The starting design is a nanobody (VHH) that sits against a mostly helical surface of its target, a DUF7674 domain-containing protein from Curtobacterium. The structures are predictions, and every binding outcome is inferred from them, not measured.

Target sequence: MTPNKWGEQFVAKHPEYKHLLDDPVNWDDNQDLMEHLFLGDIVIQISAAYRLDPTDARIQKTLDDLEIDYASGEEWLQNAIAVSFVESLGRRSPIVGLLGPELRQVAREMLHVK

Starting nanobody: QLQLVESGGGLVQAGGSLRLSCTASGSVALVGWFRQGPGKEREFVAYIFVGGDGAYYADSVKGRFTISRDNAKNTLYLQMNSLKSEDTAVYYCAAKTAENVYNYVWGKGTRVTVSS

A model of the two together, with the target as the first chain:
Amino acid sequence: MTPNKWGEQFVAKHPEYKHLLDDPVNWDDNQDLMEHLFLGDIVIQISAAYRLDPTDARIQKTLDDLEIDYASGEEWLQNAIAVSFVESLGRRSPIVGLLGPELRQVAREMLHVK
Amino acid sequence: QLQLVESGGGLVQAGGSLRLSCTASGSVALVGWFRQGPGKEREFVAYIFVGGDGAYYADSVKGRFTISRDNAKNTLYLQMNSLKSEDTAVYYCAAKTAENVYNYVWGKGTRVTVSS
């Protein structure tokens, strides 16, 4: 699976991120999605959503699908999710406490949380 | 009103170094640097993750450029070493605000010219 296809499938399930695919800044000169920027921007967006409403169902749905995609994904996707999503949250983010088992283990290793 | 101000650009010889700064006047997530060379579209240079010290670089600058952030000064930096003529561009810092996480906010840019 390519980053382009993964990103399009993810946005199809999570239309609140469609604007990220519409923004030329997230695409390189070869029209390939820059998945690290895309995931970093998702962190910014869900962190803001959490501050407004910690119970926003879209937050947990995002985390659930990232958990699935990490658990079943190719190495490039696992690395992008680990580095640009989980590490990018930071150890003090309350969203770390909402991560599923696979991403919780990544957080223990990269952010040194319990 | 939110303002992003880049500085540190100038004329430098190939092989030289420059350090760019970007200071925000308000509460923002400073996220990265982009550049636009003569006759080209704006392209990604470096991204810094909001929650940690991690960073991501374009292949053309990896190993030569280093992005960093000073949260106390609300300032983003780009250390540029081993500059090449193809690094000649206007460099823009980028941010997102709590009020508008959907769009980047851009500075006015700072010019970097690398002479051979």

Residues are numbered sequentially along each chain, not by an antibody scheme. The binder's Phe34, Phe44, Tyr47 and Trp106 cover a hydrophobic patch formed by target Val25, Met34 and Leu37, while its Tyr56 and Phe49 meet target His36 and Ser88. Binder Lys96 and Tyr104 converge on target Asp41, and binder Val101 and Tyr102 lie across target Ile44, Gln45 and His19. Binder Glu43 sits near a like charge, target Asp29. Each trial makes replacements in the template, the best design so far, and is compared with it.

## Trial 1: Tyr56Lys

Binder Tyr56 rests against target His36, and Tyr56Lys exchanges its ring for a flexible, positive side chain. The predicted effect is negative, and the starting design remains the template. No reliable pose emerges, but His36 plausibly favors a ring as its neighbor.

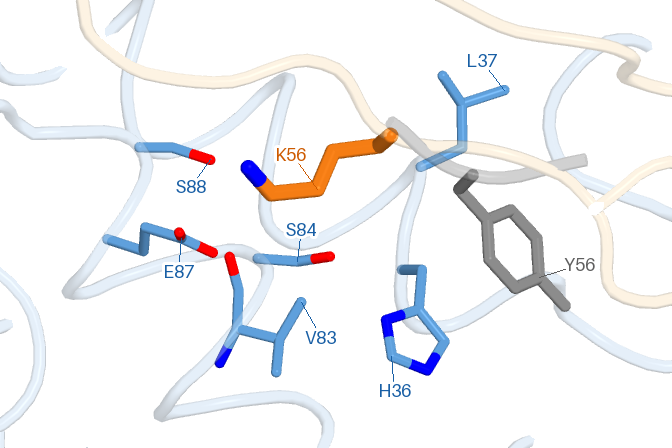
Tyr56Lys, with the old side chain in gray, the new one in orange and target residues, including His36 and Leu37, in blue. Throughout, dashed lines are the polar contacts of just the one model drawn; a bond that most other predictions lack is treated as absent in the text.

## Trial 2: Tyr104Lys

Tyr104Lys replaces a binder residue that touches target Val25 and hydrogen-bonds to target Asp41. The variant is a far poorer predicted binder and is dropped. Its placement is uncertain; a positive charge near Asp41 is apparently not enough to make up for the tyrosine.

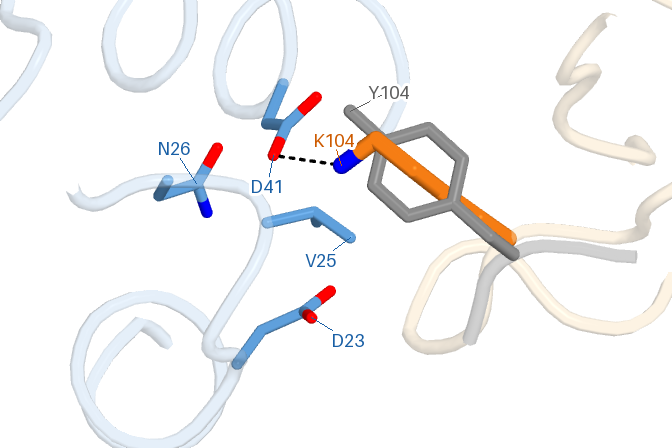
Tyr104Lys beside target Asp23, Val25 and Asp41.

## Trial 3: Tyr47Phe

Tyr47Phe removes the hydroxyl from a binder ring lying against target Leu37. The predicted effect is about neutral, so the template keeps tyrosine. Phenylalanine contacts target His36 and Leu37, while binder Phe44 loses touch with Leu37. The ring seems to matter more than its hydroxyl here.

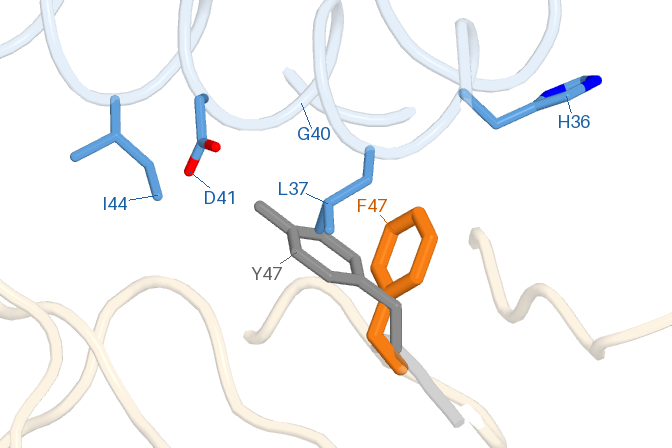
Tyr47Phe with target His36, Leu37 and Gly40.

## Trial 4: Phe49Ser

Binder Phe49 leans on target Ser88, and Phe49Ser shrinks it to a small polar residue. This is computed to be unfavorable and is not kept. The complex cannot be modelled with confidence, though serine would probably leave a gap where the ring sits.

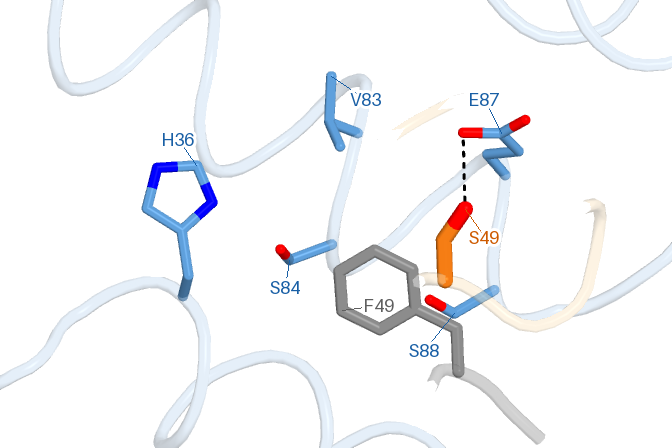
Phe49Ser near target Ser84, Glu87 and Ser88.

## Trial 5: Gly52Arg

Gly52Arg adds a long, positive side chain where the binder only grazes target Ser88. The replacement is expected to hurt, and glycine stays. With no dependable pose, crowding by the bulky arginine is only a possible explanation.

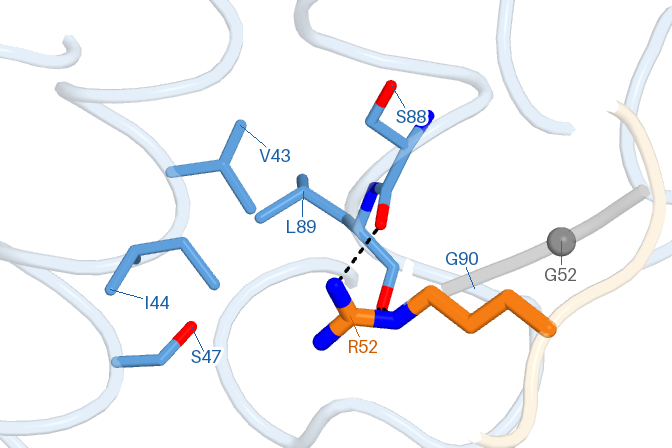
Gly52Arg with target Ser88, Leu89 and Gly90.

## Trial 6: Gly52Ser, Ala98Glu, Tyr102Lys

Gly52Ser and Ala98Glu alter binder residues that brush target Ser88 and Arg51, respectively, while Tyr102Lys removes a ring from target His19 and Gln45. Together they give a poorer predicted binder, leaving the template unchanged. The pose is unresolved. Losing the ring may be costly, but the three effects cannot be separated.

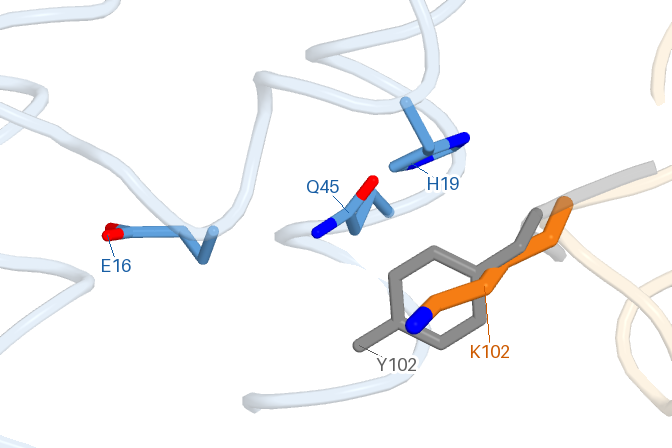
Tyr102Lys near target Glu16, His19 and Gln45.

## Trial 7: Tyr104Leu

Tyr104Leu puts a purely hydrophobic residue in place of the binder tyrosine that spans target Val25 and Asp41. The predicted effect is strongly negative, and the template stands. No trustworthy pose results. Leucine cannot hydrogen-bond to Asp41, and the lysine result suggests that the site needs both a broad contact surface and a hydrogen-bond donor.

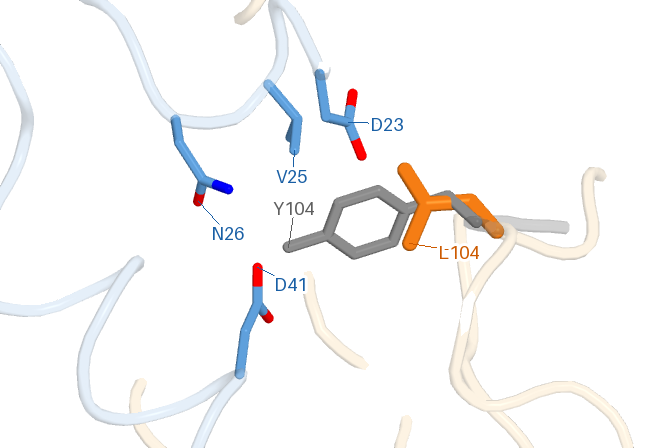
Tyr104Leu beside target Asp23, Val25 and Asp41.

## Trial 8: Tyr56Glu

With Tyr56Glu, the binder ring against target His36 becomes an acid. This is computed to be very unfavorable and is discarded. The binder has no settled placement, but as with lysine, a charged chain is probably a poor substitute for the ring's surface.

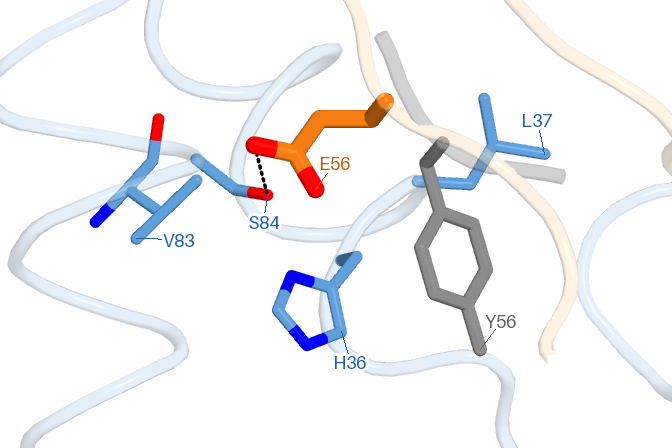
Tyr56Glu with target His36, Leu37, Val83 and Ser84.

## Trial 9: Phe49Asn

Phe49Asn offers target Ser88 an amide in place of the binder's phenyl ring. The result is a poorer predicted binder, so phenylalanine stays. Although the pose is uncertain, serine and asparagine together suggest that hydrophobic bulk counts for more here than hydrogen-bonding ability.

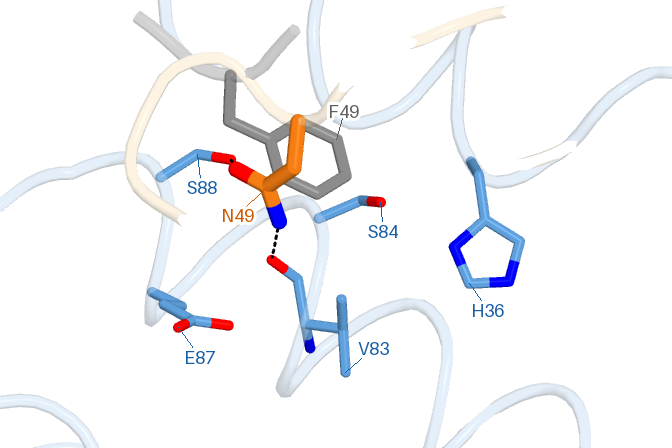
Phe49Asn near target Ser84, Glu87 and Ser88.

## Trial 10: Phe49Arg, Gly51Tyr, Tyr102Leu

Phe49Arg replaces the binder ring at target Ser88, Gly51Tyr enlarges a residue that skims target Gly90, and Tyr102Leu replaces the ring at target His19 and Gln45. The set is expected to hurt badly and is dropped. It yields no credible pose. Removing established aromatic contacts is a likely cause, though no single replacement can be blamed.

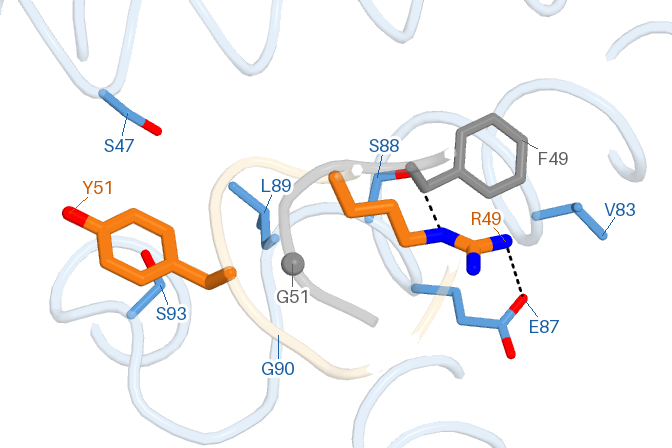
Phe49Arg and Gly51Tyr with target Glu87, Ser88 and Gly90.

## Trial 11: Gly51Thr

Gly51Thr introduces a branched side chain where the binder just reaches target Gly90. Its predicted effect is negative, and it is not adopted. There are no reliable contacts to explain this; branching so near the backbone may fit the loop poorly.

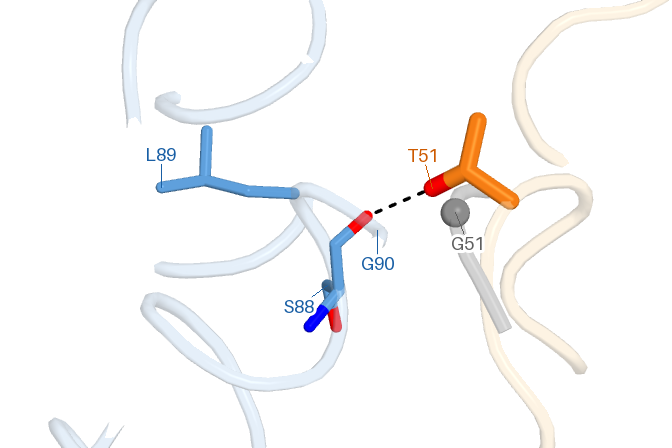
Gly51Thr beside target Ser88, Leu89 and Gly90.

## Trial 12: Gly51Glu, Ala98Glu, Tyr104Arg

Gly51Glu and Ala98Glu place acids where the binder lightly touches target Gly90 and Arg51, and Tyr104Arg replaces the tyrosine at target Val25 and Asp41. The modelled interface improves, and all three enter the template.

Binder Glu51 forms a salt bridge with target Arg92. Binder Glu98 pairs with target Arg51 and lies along Ser47 and Ala48, while binder Arg104 bridges target Asp23 and Asp41. Elsewhere, binder Lys96 settles against Asp41, and binder Glu43 is no longer close to target Asp29. Matching charges probably explain the gain, though no replacement is isolated. Arginine's flat guanidinium group may supply the breadth and hydrogen bonding that neither lysine nor leucine combines.

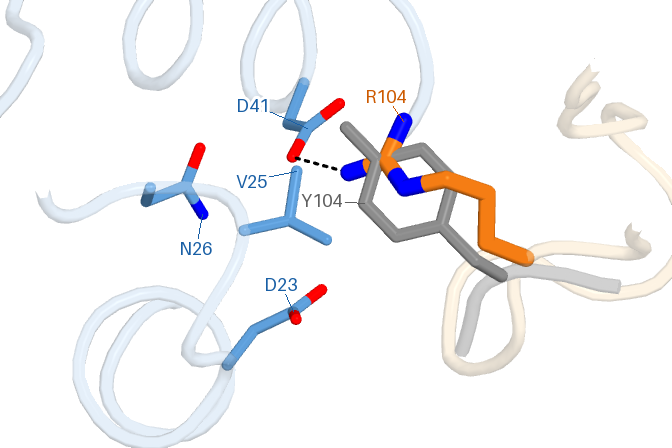
Tyr104Arg with target Asp23, Val25 and Asp41.

## Trial 13: Phe49Leu, Glu98Ala, Tyr102Lys

In the new template, binder Phe49 nestles among target Gly40, Val43, Ile44 and Ser88, binder Glu98 pairs with target Arg51, and binder Tyr102 meets target His19. Phe49Leu, Glu98Ala and Tyr102Lys change all three. The variant is a much poorer predicted binder and is set aside. Its pose is unclear, but giving up aromatic surface and a salt bridge together probably removes too much.

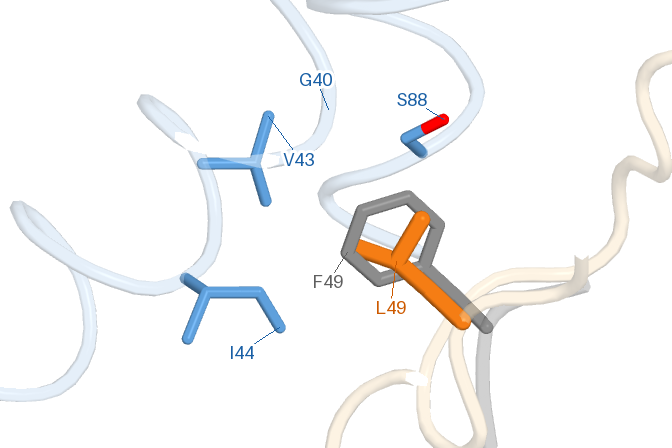
Phe49Leu among target Gly40, Val43, Ile44 and Ser88.

## Trial 14: Leu30Ile, Gly52Lys, Lys96Tyr

Leu30Ile reshapes a binder contact with target Ile44, Gly52Lys adds a long chain at the edge of target Glu87, Ser88 and Gly90, and Lys96Tyr replaces a salt-bridge partner of target Asp41. The combination is computed to be highly unfavorable, and the template holds. Without a firm pose, the lost charge pair and added bulk are both candidate causes.

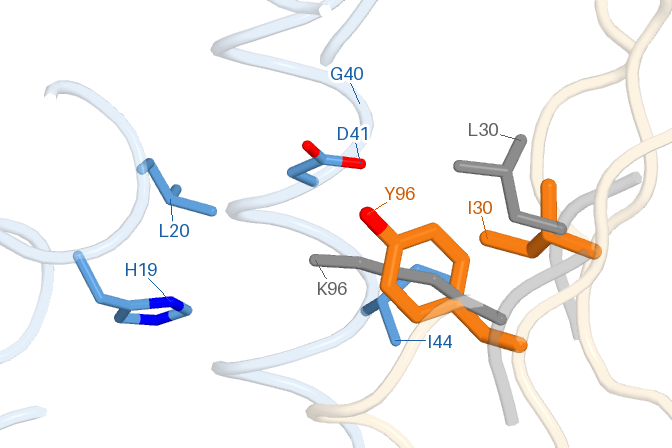
Lys96Tyr and Leu30Ile laid onto the template's pose, near target Asp41 and Ile44.

## Trial 15: Tyr56Leu, Val101Thr, Tyr102Gln

Tyr56Leu changes the binder's contact with target His36, Val101Thr its contact with target Ile44 and Gln45, and Tyr102Gln its contact with target His19. The modelled interface deteriorates, so none is kept.

Each new residue retains those partners, and Gln102 adds a hydrogen bond to His19. However, binder Tyr47 loses its hydrogen bonds to target Ser84 and the His36 backbone, and binder Glu98 loses contact with target Ser47. Smaller or more polar side chains may seat the binder less snugly even when they keep their own neighbors.

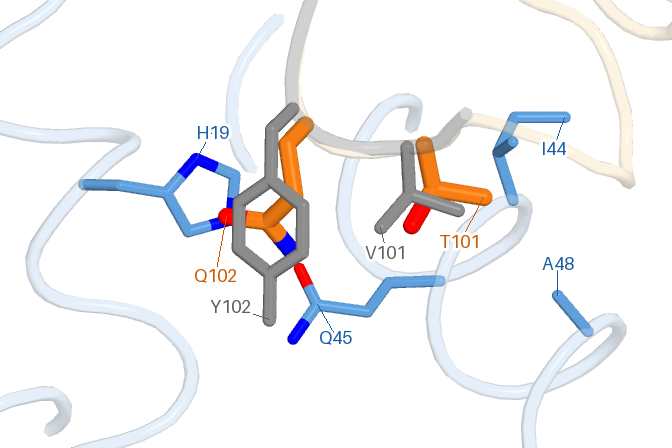
Val101Thr and Tyr102Gln with target His19, Ile44 and Gln45.

## Trial 16: Leu30Pro, Tyr47Pro, Gly54Ala

Leu30Pro alters a binder residue touching target Ile44, Tyr47Pro one that engages target His36, Leu37 and Ser84, and Gly54Ala one that grazes target Glu87. The predicted effect is sharply negative, and the set is rejected. No convincing pose is found. Proline restricts the backbone and lacks an amide hydrogen, so it may distort the binder as well as remove contacts.

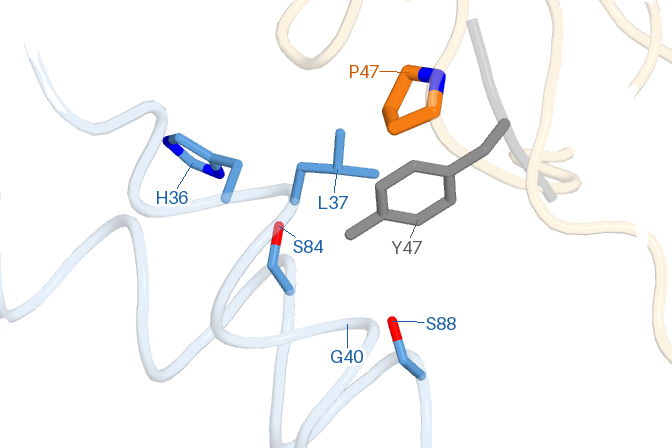
Tyr47Pro laid onto the template's pose, beside target His36, Leu37 and Ser84.

## Trial 17: Val101Lys

Binder Val101 sits against target Ile44 and Gln45, and Val101Lys makes it long and charged. This is expected to hurt greatly, and valine remains. The placement is unreliable, but burying a charge against Ile44 would plausibly cost much more than burying compact valine.

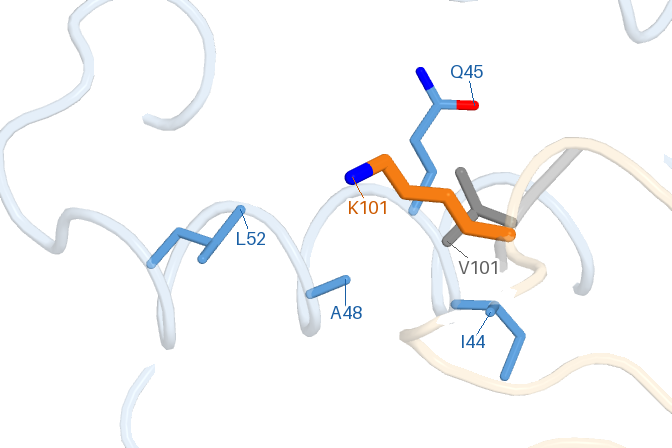
Val101Lys near target Ile44, Gln45, Ala48 and Leu52.

## Trial 18: Gly52Ser

Gly52Ser, now on its own, adds a small polar side chain where the binder skims target Glu87, Ser88 and Gly90. The variant is a better predicted binder and becomes the template. Ser52 rests against Ser88 and hydrogen-bonds to its backbone, probably fitting a space too tight for arginine or lysine. The loss in trial 6 therefore likely reflects the accompanying replacements or the earlier template.

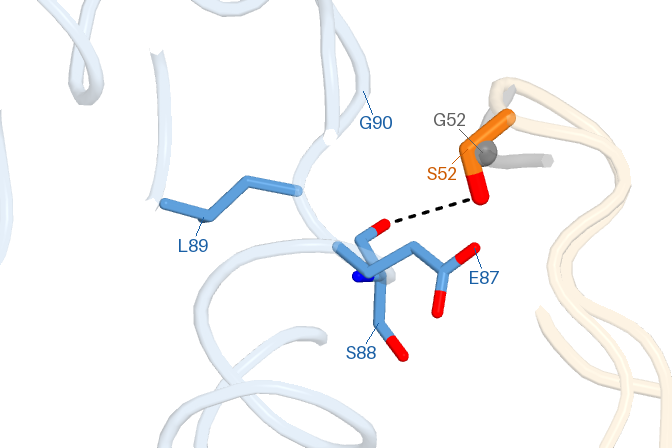
Gly52Ser beside target Glu87, Ser88 and Gly90.

## Trial 19: Gly54Ser

Binder Gly54 has no consistent contact with the target in this template, and Gly54Ser gives it a short side chain. The modelled interface improves greatly, and the replacement is kept. Ser54 lies against target Glu87. The salt bridge from binder Glu51 to target Arg92, seen in trial 12, is regained, while binder Tyr47 loses its hydrogen bond to target Ser84. These contacts only partly explain so large a gain; serine may also steady a flexible, glycine-rich loop.

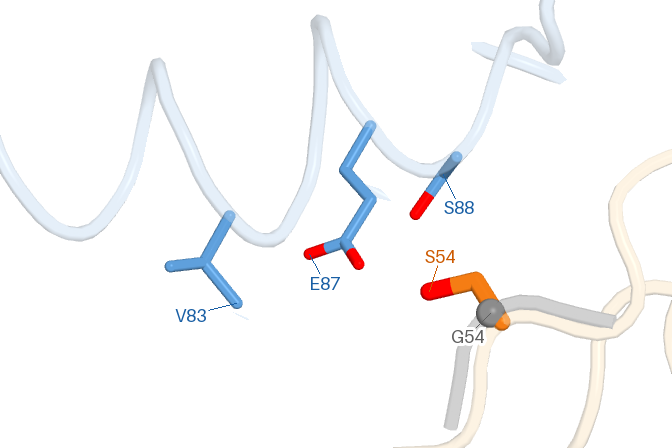
Gly54Ser with target Val83, Glu87 and Ser88.

## The final design and what the target favors

The best design comes from trial 19. It carries Gly51Glu, Gly52Ser, Gly54Ser, Ala98Glu and Tyr104Arg, has a confidently modelled interface, and is a far better predicted binder than the start.

Final nanobody: QLQLVESGGGLVQAGGSLRLSCTASGSVALVGWFRQGPGKEREFVAYIFVESDSAYYADSVKGRFTISRDNAKNTLYLQMNSLKSEDTAVYYCAAKTEENVYNRVWGKGTRVTVSS

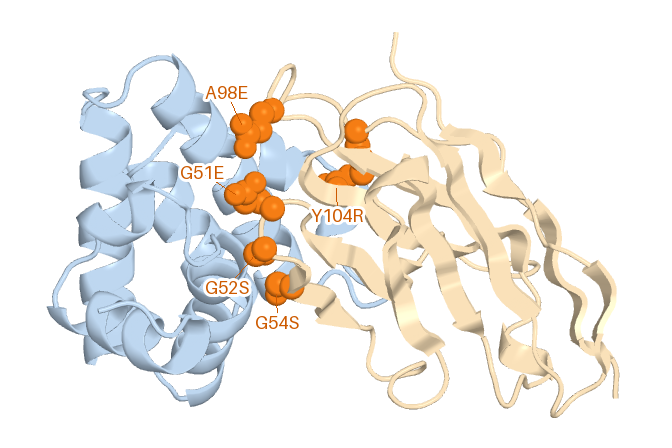
The final complex, with the target in pale blue, the binder in pale orange and side chains that differ from the start as orange spheres.

The predictions favor a hydrophobic, largely aromatic core. Binder Phe34 and Trp106 cover target Val25, and binder Phe44 and Tyr47 cover the target's Met34 and Leu37 patch. Binder Ala29, Leu30, Phe49 and Val101 surround target Ile44, and binder Tyr56 and Tyr102 meet target His36 and His19. Position 47 accepts phenylalanine as well as tyrosine, at least in the starting design.

Around this core, they favor complementary charges: binder Lys96 at target Asp41, binder Arg104 at target Asp23 and Asp41 while also touching Val25, and binder Glu51 and Glu98 at target Arg92 and Arg51. Serines at binder positions 52 and 54 suit target Ser88 and Glu87, and are the only gains traced to single replacements. A like-charge approach, between binder Glu41 and target Asp29, remains untested.

The predictions argue against small polar residues at binder position 49, charges at 56, threonine at 51, long positive chains at 52, lysine at 101, and lysine or leucine at 104. Prolines and the loss of Lys96 or Tyr102 also look risky, though they are tested only in combinations. The favored binder keeps its hydrophobic core and adds matched charges and small polar side chains around it.